# Substitutions in a nanobody against a DUF4160 domain-containing protein

Target, a DUF4160 domain-containing protein: MVKVAAFSVAGLTLSFRSRDHPPPHFHVHKLGWWEIRVFIDATVAENKLSYAYKFPKSLPRNFRGLTSDEERLLLIRVLEYREILLAEWMQKVCPSEDVQ

Starting nanobody, numbered sequentially: QVQLVESGGGLVQPGGRLRLSCAASGFTSPPPLMQWYRQSPGTERELVAAIYLPIGKTDYGDSVKGRFTISRDNAKTTVYLEMNSLKPEDTATYYCSAIKSLRRYWGRGTQVTVSS

The predicted pose of the binder on its target:
């Protein structure tokens, strides 16, 4: 796991995972609460945070997901830093892809 | 037509300094990531340094930390590699690279030779 360089959010860990699959995404982890994948291009295209929870085999009791504030903040950051996030995905997830 | 052009390579003695430049042209806006790679014959290309634009965050390969510095000219899409305390192990072809819109671009390289 490699930290996201584009931005940070207090209380959240943002990372790329090597060898993840398209479409371009990063992970957001709120320790002890939840983890999501955030889809960069889909978020921009929809102007709405596009994400999926990473659930273990069973959900924790009394599961609580993203708050509206967290969702809005992540949306704003993805819209703002789209180009950097895509470049980080290329570098940190698929470092051997070349365009000639 | 995107073009990355490296310059500043040459022959230098161990302990010496060089400054490499990479001029980027043909981009409609500055690439969010620009990098230096290097390659010696018979080896794979290795990342030397990276700079994320416009935020300015940098990253370095372990073998060059503390000796090399990547920087940029904000007036144009030119990136530099300041190379200090050069060692024979730094001998390689140095390549500029840029990532924009999920595409990676390469320059043709500039040779750096560190020898007595």
């Amino acid at each position: 796991m490699v930290k996201v360089a584009a931005f940070s959010v207090a209380g959240l860990t943002l990372s790329f995972r090597s060898r993840d699959h398209p479409p371009p995404h990063f992970h957001v982890h709120k320790l002890g609460w939840w983890e999501i994948r955030v889809f960069i291009d889909a978020t921009v295209a929809e102007n709405k945070l596009s994400y999926a929870y990473k659930f273990p085999k069973s959900l924790p009791r009394n599961f609580r997901g993203l708050t509206s504030d967290e969702e809005r903040l992540l949306l704003i950051r993805v819209l703002e830093y789209r180009e950097i996030l895509l470049a980080e995905w290329m570098q940190k997830v698929c470092p051997s892809e070349d365009v000639q | 037509q995107v073009q990355l052009v490296e310059s500043g390579g040459g022959l230098v003695q161990p302990g010496g300094r060089l400054r490499l430049s990479c001029a980027a042209s043909g981009f409609t806006s500055p690439p969010p990531l620009m990098q230096w790679y290097r390659q010696s014959p018979g080896t794979e290309r290795e990342l030397v340094a990276a700079i994320y634009l416009p935020i300015g965050k940098t990253d370095y390969g372990d073998s060059v930390k503390g000796r090399f510095t990547i920087s940029r000219d904000n007036a144009k899409t030119t990136v530099y590699l300041e190379m200090n305390s050069l060692k024979p192990e730094d001998t390689a072809t140095y390549y500029c690279s840029a990532i924009k819109s999920l595409r990676r671009y390469w320059g043709r390289g500039t040779q750096v030779t560190v020898s007595s």

All structures and binding outcomes here are computed predictions, not measurements.

## Arginine 104 to valine

Arg104, in the binder's CDR3 loop, hydrogen-bonds to target Gln91. Is the nanobody predicted to be a worse binder with valine here?

Result: Yes, far worse, so the starting design stays. Val104 only grazes target Met90 and has no side-chain group for hydrogen bonding. Binder Tyr52 gains a bond to target Gln91, but binder Tyr37 loses one and Lys100 loses its salt bridge, suggesting that the long arginine steadies a wider polar network.

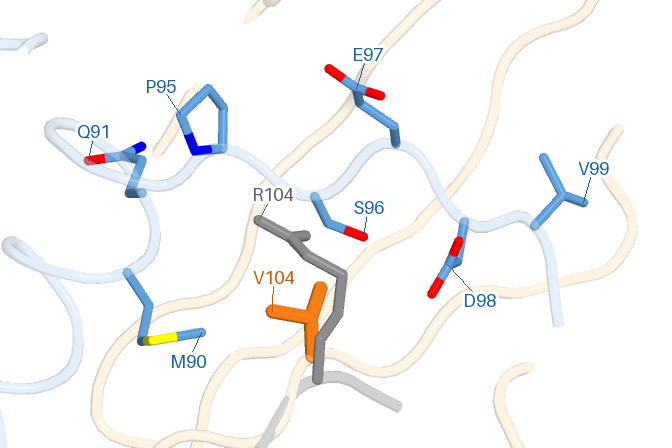
Arginine 104 to valine near target Met90 and Gln91, with the old side chain gray, the new one orange and target residues blue. The close-ups each come from a single predicted structure, whose polar contacts are dashed; a bond that most other predictions lack is treated as absent in the text.

## Leucine 33 to valine, leucine 53 to isoleucine

Binder Leu33 (CDR1) rests against target Gln91, while Leu53 (CDR2) brushes target Ile84. Would these substitutions help or hurt the modelled interaction?

Result: Hurt, and neither is kept. Val33 meets target Ala87 instead, and Ile53 makes no lasting contact. Binder Gln35, Tyr37 and Arg104 all lose their hydrogen bonds to target Gln91, which probably explains the decline.

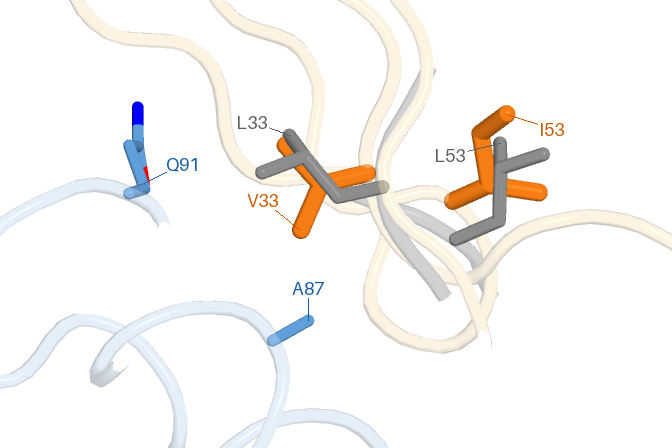
Leucine 33 to valine and leucine 53 to isoleucine, with target Ala87 and Gln91.

## Tyrosine 52 to valine, isoleucine 55 to leucine, isoleucine 99 to glutamine

In CDR2, Tyr52 contacts target Ala5 and Glu88, and Ile55 contacts target Ile84. CDR3's Ile99 covers target Ala87, Met90 and Gln91. Do the substitutions compromise predicted recognition?

Result: Yes, severely, and the mutant is dropped. No reliable binding arrangement emerges. Removing an aromatic ring and putting an amide on a nonpolar patch could both contribute.

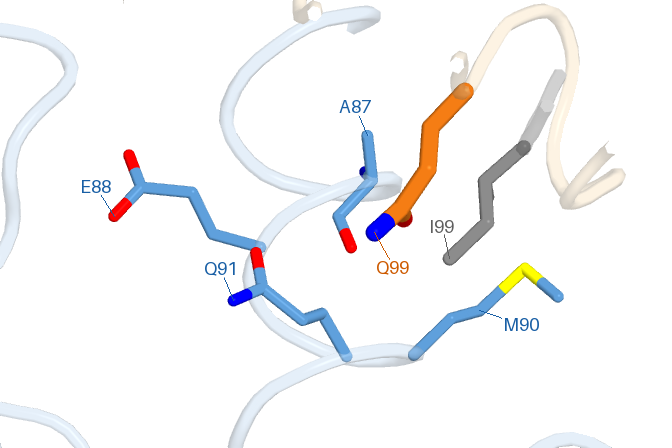
Isoleucine 99 to glutamine, with target Ala87, Met90 and Gln91.

## Leucine 53 to glycine

Binder Leu53 makes only glancing contact with target Ile84. If its side chain is removed, does predicted binding go down?

Result: Yes, it drops, so leucine stays. Gly53 makes the same faint contact, leaving the loss unexplained by contacts. Glycine's flexibility may loosen CDR2.

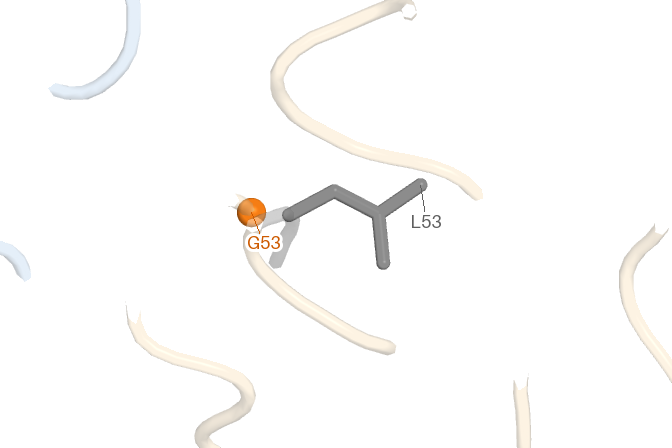
Leucine 53 to glycine, with no target residue near enough to draw.

## Serine 101 to glutamate

Ser101, in CDR3, has no stable contact with the target. Is this mutant expected to bind worse than the best design so far?

Result: No, it is predicted to bind better and is carried forward. Glu101 forms a salt bridge with target Arg82, and binder Ile55 gains contact with target Tyr81. The new charge pair apparently outweighs repulsion from the target's nearby Glu83.

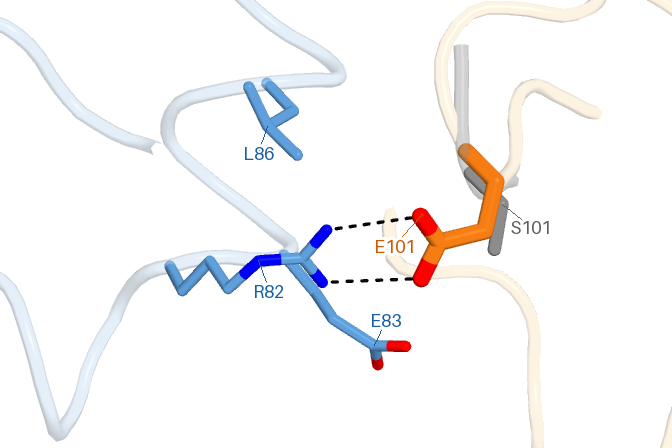
Serine 101 to glutamate, with target Arg82, Glu83 and Leu86.

## Glutamine 35 to asparagine, proline 54 to glutamate, isoleucine 99 to valine

Gln35 (CDR1) hydrogen-bonds to target Gln91, Pro54 (CDR2) now only skims target Ile84, and binder Ile99 covers target Ala87, Met90 and Gln91. Would these substitutions help or hurt predicted binding?

Result: Help, and all three are kept. Asn35 retains the hydrogen bond, Glu54 stays peripheral, and Val99 still covers target Ala87 and Met90. Binder Leu33 now reaches target Ala87, although binder Tyr37 loses its bond to target Gln91. Shorter side chains may let the surfaces settle differently, but no single substitution can be credited.

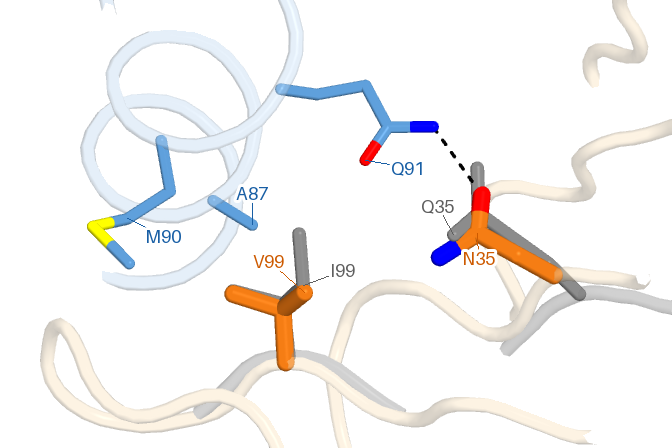
Isoleucine 99 to valine and glutamine 35 to asparagine, with target Ala87, Met90 and Gln91.

## Tyrosine 52 to leucine, aspartate 59 to asparagine

In CDR2, Tyr52 lies against target Glu88, while Asp59 has no regular partner. Does this pair compromise modelled recognition?

Result: Yes, greatly, and it is discarded. Leu52 touches target Ile84 and Glu88, but binder Ile55 loses target Ala5 and Ile84. The tyrosine ring may help hold the loop in place.

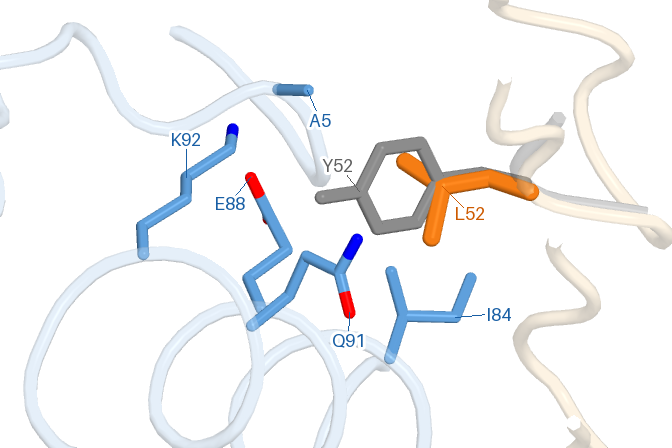
Tyrosine 52 to leucine, with target Ala5, Ile84 and Glu88.

## Lysine 57 to leucine, leucine 102 to phenylalanine, arginine 104 to histidine

Lys57 (CDR2) touches target Ala5 and hydrogen-bonds to its backbone. In CDR3, Leu102 nestles among target Pro24, Leu86 and Met90, and Arg104 bonds to target Gln91. With these substitutions, does predicted binding fall?

Result: Yes, steeply, and none is kept. The mutant has no convincing placement on the target. Phenylalanine may crowd the leucine's niche, while the other substitutions may sacrifice hydrogen bonds.

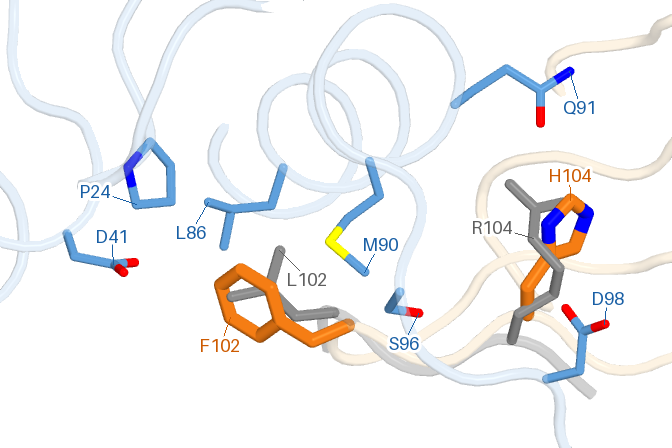
Leucine 102 to phenylalanine and arginine 104 to histidine, with target Pro24, Leu86, Met90 and Gln91.

## Proline 32 to tyrosine, valine 99 to phenylalanine

Pro32 (CDR1) sits against target Glu83, Ile84 and Ala87, and binder Val99 against target Ala87 and Met90. Is the mutant predicted to be a worse binder?

Result: Yes, far worse, and it is set aside. Its binding geometry is uncertain, but two aromatic rings probably cannot fit where compact residues lie close to the target helix.

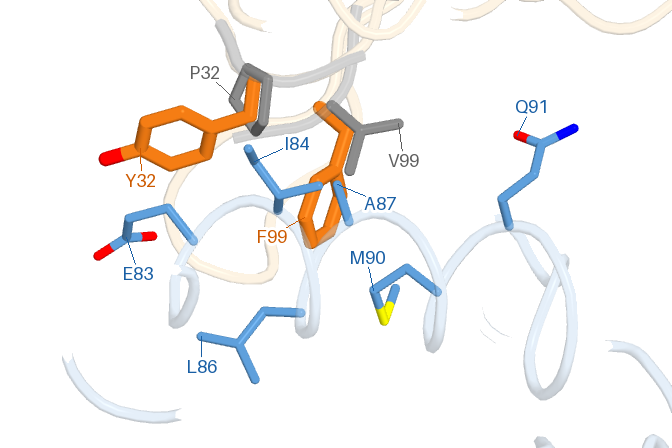
Proline 32 to tyrosine and valine 99 to phenylalanine, with target Ile84, Ala87 and Met90.

## Arginine 103 to lysine

Arg103, in CDR3, just brushes target Met90. Would lysine help or hurt the computed interaction?

Result: Neither, really, so arginine stays. Lys103 lightly touches target Met90 and Asp98. Exchanging one positive side chain for another at the margin seems to matter little.

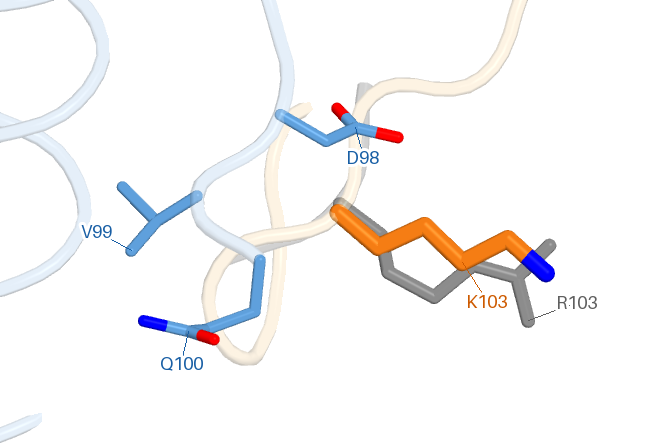
Arginine 103 to lysine, with target Asp98, Val99 and Gln100.

## Proline 30 to lysine, proline 32 to lysine, leucine 33 to asparagine

In CDR1, Pro30 grazes target Glu83, Pro32 contacts target Glu83, Ile84 and Ala87, and Leu33 contacts target Ala87 and Gln91. Do these substitutions compromise predicted recognition?

Result: Yes, badly, and the mutant is rejected. No dependable complex is predicted. Polar replacements probably spoil the nonpolar fit, and losing the prolines may relax the loop.

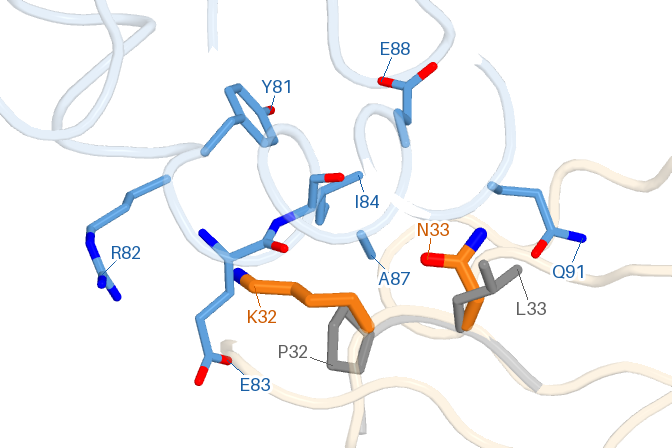
Proline 32 to lysine and leucine 33 to asparagine, overlaid on the earlier design's pose, with target Glu83, Ile84, Ala87 and Gln91.

## Leucine 33 to methionine, asparagine 35 to aspartate, glutamate 54 to aspartate

Binder Leu33 touches target Ala87 and Gln91, Asn35 bonds to that glutamine, and Glu54 skims target Ile84. If all three change, does predicted binding go down?

Result: Yes, sharply, so none is retained. The replacements keep those contacts and the binder adds others, but its Ile55 loses target Ala5 and Ile84. That loss, or the cost of partly burying Asp35's charge, may contribute, though the contacts hardly explain so large a drop.

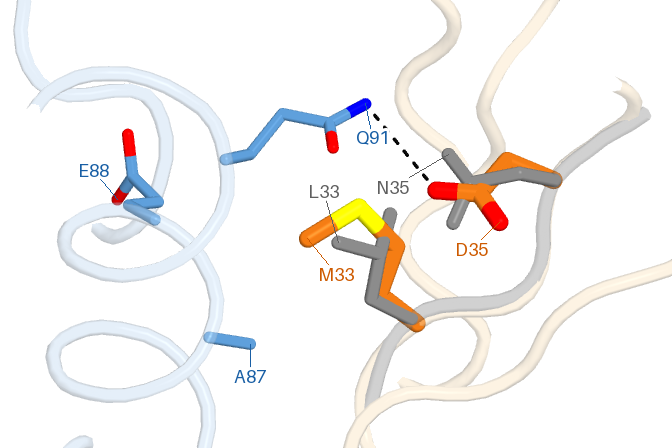
Leucine 33 to methionine and asparagine 35 to aspartate, with target Ala87, Glu88 and Gln91.

## Lysine 100 to threonine

Lys100, in CDR3, forms a salt bridge with target Glu83. Is the threonine mutant expected to bind worse than the best design so far?

Result: Yes, much worse, and lysine stays. Thr100 only grazes target Ala87 and Met90, and binder Leu102 loses target Pro24 and Leu86. The salt bridge likely anchors the loop so that Leu102 sits in its niche.

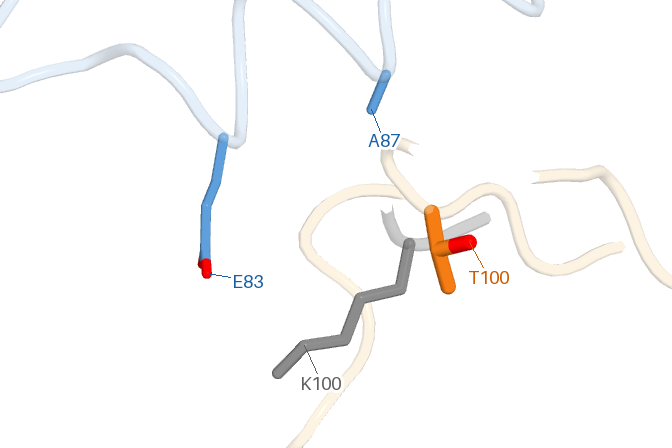
Lysine 100 to threonine, with target Glu83 and Ala87.

## Leucine 33 to histidine, glutamate 101 to isoleucine

Binder Leu33 leans on target Ala87 and Gln91, while Glu101 pairs with target Arg82. Would these substitutions help or hurt modelled binding?

Result: Hurt, considerably, and both are abandoned. The mutant cannot be placed reliably. Isoleucine cannot form the salt bridge, and histidine's polar ring may fit poorly against the helix.

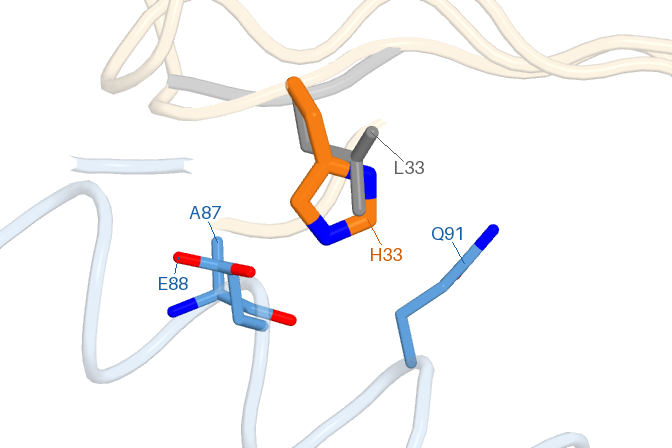
Leucine 33 to histidine, overlaid on the earlier design's pose, with target Ala87, Glu88 and Gln91.

## Asparagine 35 to arginine, lysine 57 to glutamate

Binder Asn35 hydrogen-bonds to target Gln91, and Lys57 to the backbone of target Ala5. Does replacing them compromise predicted recognition?

Result: No, predicted recognition improves, and both substitutions are kept. Arg35 preserves the bond to target Gln91 and adds a salt bridge to target Asp98, while Glu57 scarcely meets target Ala5. In the binder's framework, Tyr37 bonds to target Asp98, and Arg45 pairs backbone to backbone with target Val99. Binder Arg104 gives up its bond to target Gln91. Engaging the target's acidic C-terminal stretch probably drives the gain, though neither substitution is tested alone.

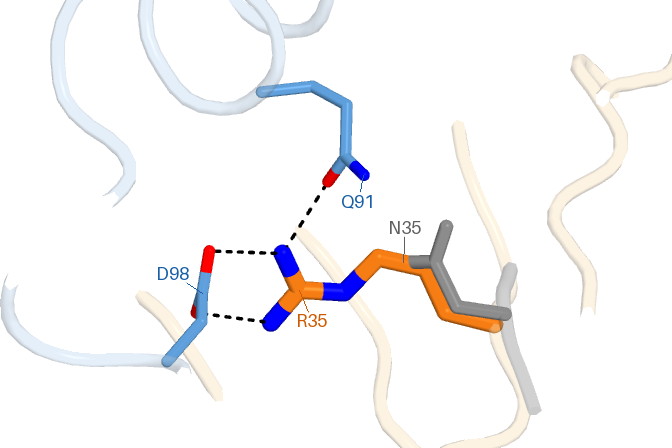
Asparagine 35 to arginine, with target Gln91 and Asp98.

## Arginine 35 to histidine, valine 99 to alanine, arginine 104 to leucine

Binder Arg35 links target Gln91 and Asp98, and binder Val99 covers target Ala87 and Met90. Arg104 now bonds to the backbones of target Met90 and Cys94 and forms salt bridges with target Glu97 and Asp98. With these replaced, does computed binding fall?

Result: Yes, a long way, and the mutant is dropped. No trustworthy arrangement emerges. Losing both arginines probably releases the acidic stretch, and alanine offers less nonpolar surface.

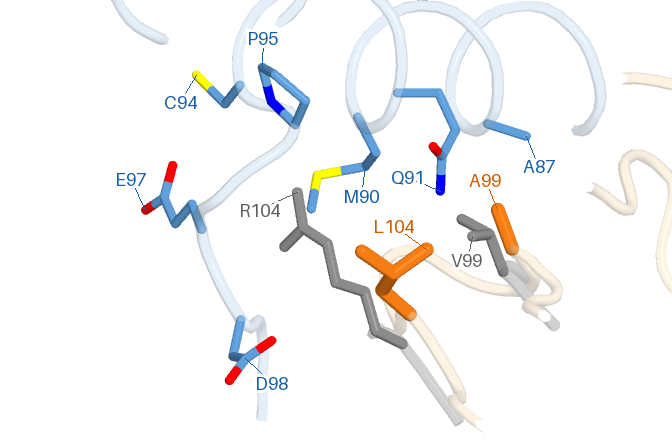
Arginine 104 to leucine and valine 99 to alanine, with target Ala87, Met90, Glu97 and Asp98.

## Proline 30 to glycine, leucine 33 to arginine, tyrosine 52 to phenylalanine

Binder Pro30 brushes target Glu83, Leu33 meets target Ala87 and Gln91, and Tyr52 meets target Ala87 and Glu88. Is this mutant predicted to be a worse binder?

Result: Yes, far worse, and it is not kept. Without a credible complex, the cause is uncertain. A long, charged arginine in the leucine's snug position is one plausible problem.

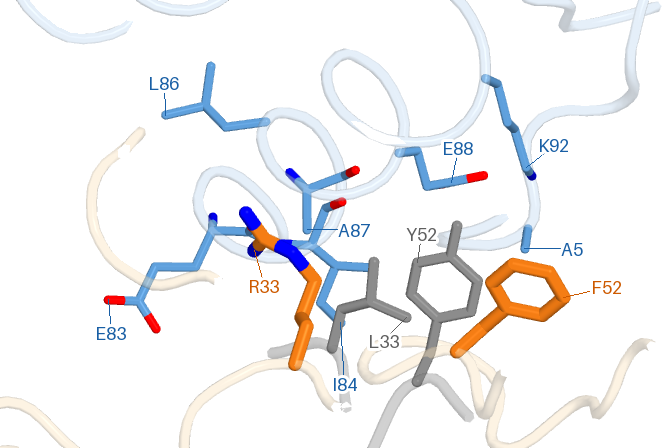
Tyrosine 52 to phenylalanine and leucine 33 to arginine, overlaid on the earlier design's pose, with target Ala87 and Glu88.

## Serine 29 to lysine, arginine 35 to leucine, arginine 104 to lysine

Ser29 (CDR1) skims target Glu83, while binder Arg35 and Arg104 hold the target's acidic stretch. Would these substitutions help or hurt predicted binding?

Result: Hurt, greatly, so none is adopted. Lys29 finds no steady partner, Leu35 rests on target Gln91, and Lys104 merely grazes it. The arginines' salt bridges vanish, as does binder Arg45's bond to target Val99. Positive charge at position 104 seems insufficient, at least without Arg35.

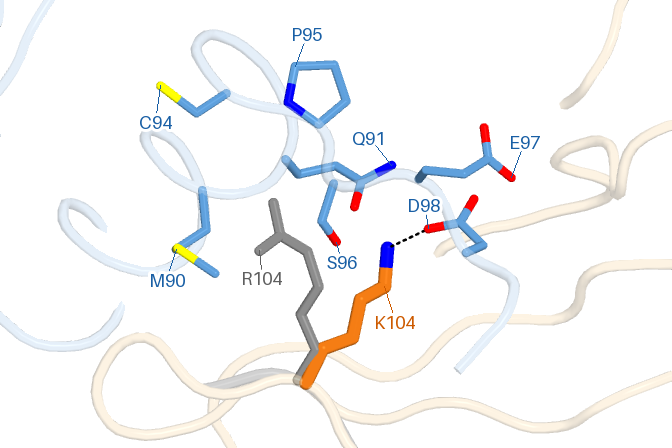
Arginine 104 to lysine, with target Gln91, Glu97 and Asp98.

## Isoleucine 55 to tyrosine, leucine 102 to arginine, arginine 104 to leucine

Binder Ile55 contacts target Ala5 and Ile84, Leu102 sits among target Pro24, Leu86 and Met90, and Arg104 pairs with target Glu97 and Asp98. Do these substitutions compromise modelled recognition?

Result: Yes, severely, and the best design so far stands. No clear binding mode appears, plausibly because a charge now faces a hydrophobic niche and a nonpolar side chain faces acidic residues.

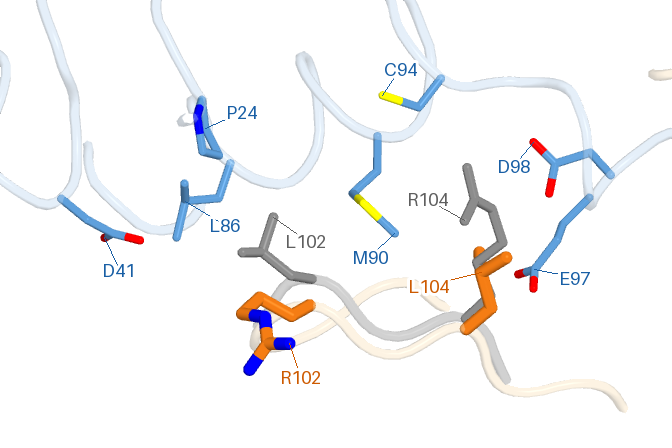
Leucine 102 to arginine and arginine 104 to leucine, overlaid on the earlier design's pose, with target Pro24, Leu86, Met90, Glu97 and Asp98.

## The best design and what the target wants

Best design overall: QVQLVESGGGLVQPGGRLRLSCAASGFTSPPPLMRWYRQSPGTERELVAAIYLEIGETDYGDSVKGRFTISRDNAKTTVYLEMNSLKPEDTATYYCSAVKELRRYWGRGTQVTVSS

It carries glutamine 35 to arginine, proline 54 to glutamate, lysine 57 to glutamate, isoleucine 99 to valine and serine 101 to glutamate. It is predicted to bind far better than the starting nanobody, with a confidently modelled interface.

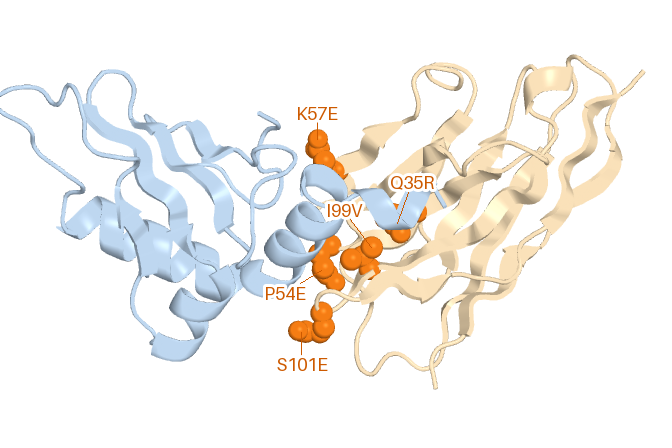
The final complex, with the target pale blue, the binder pale orange and side chains that differ from the start as orange spheres.

The predictions favor a close nonpolar fit around target Ile84, Leu86, Ala87 and Met90, supplied by binder Pro32, Leu33, Ile55, Val99 and Leu102, with the Tyr52 ring alongside. Around this core they favor complementary charges: binder Lys100 for target Glu83, binder Glu101 for target Arg82, binder Arg35 for target Asp98, and binder Arg104 for target Glu97 and Asp98. Every improved design also keeps a hydrogen bond from binder position 35 to target Gln91.

The predictions disfavor shortening Lys100 or Arg104 to a small neutral residue, or placing glycine at binder position 53. Mutants that add bulky rings or charges to the nonpolar core, or replace Leu33 or Tyr52, also fare poorly, although that evidence comes from combined substitutions.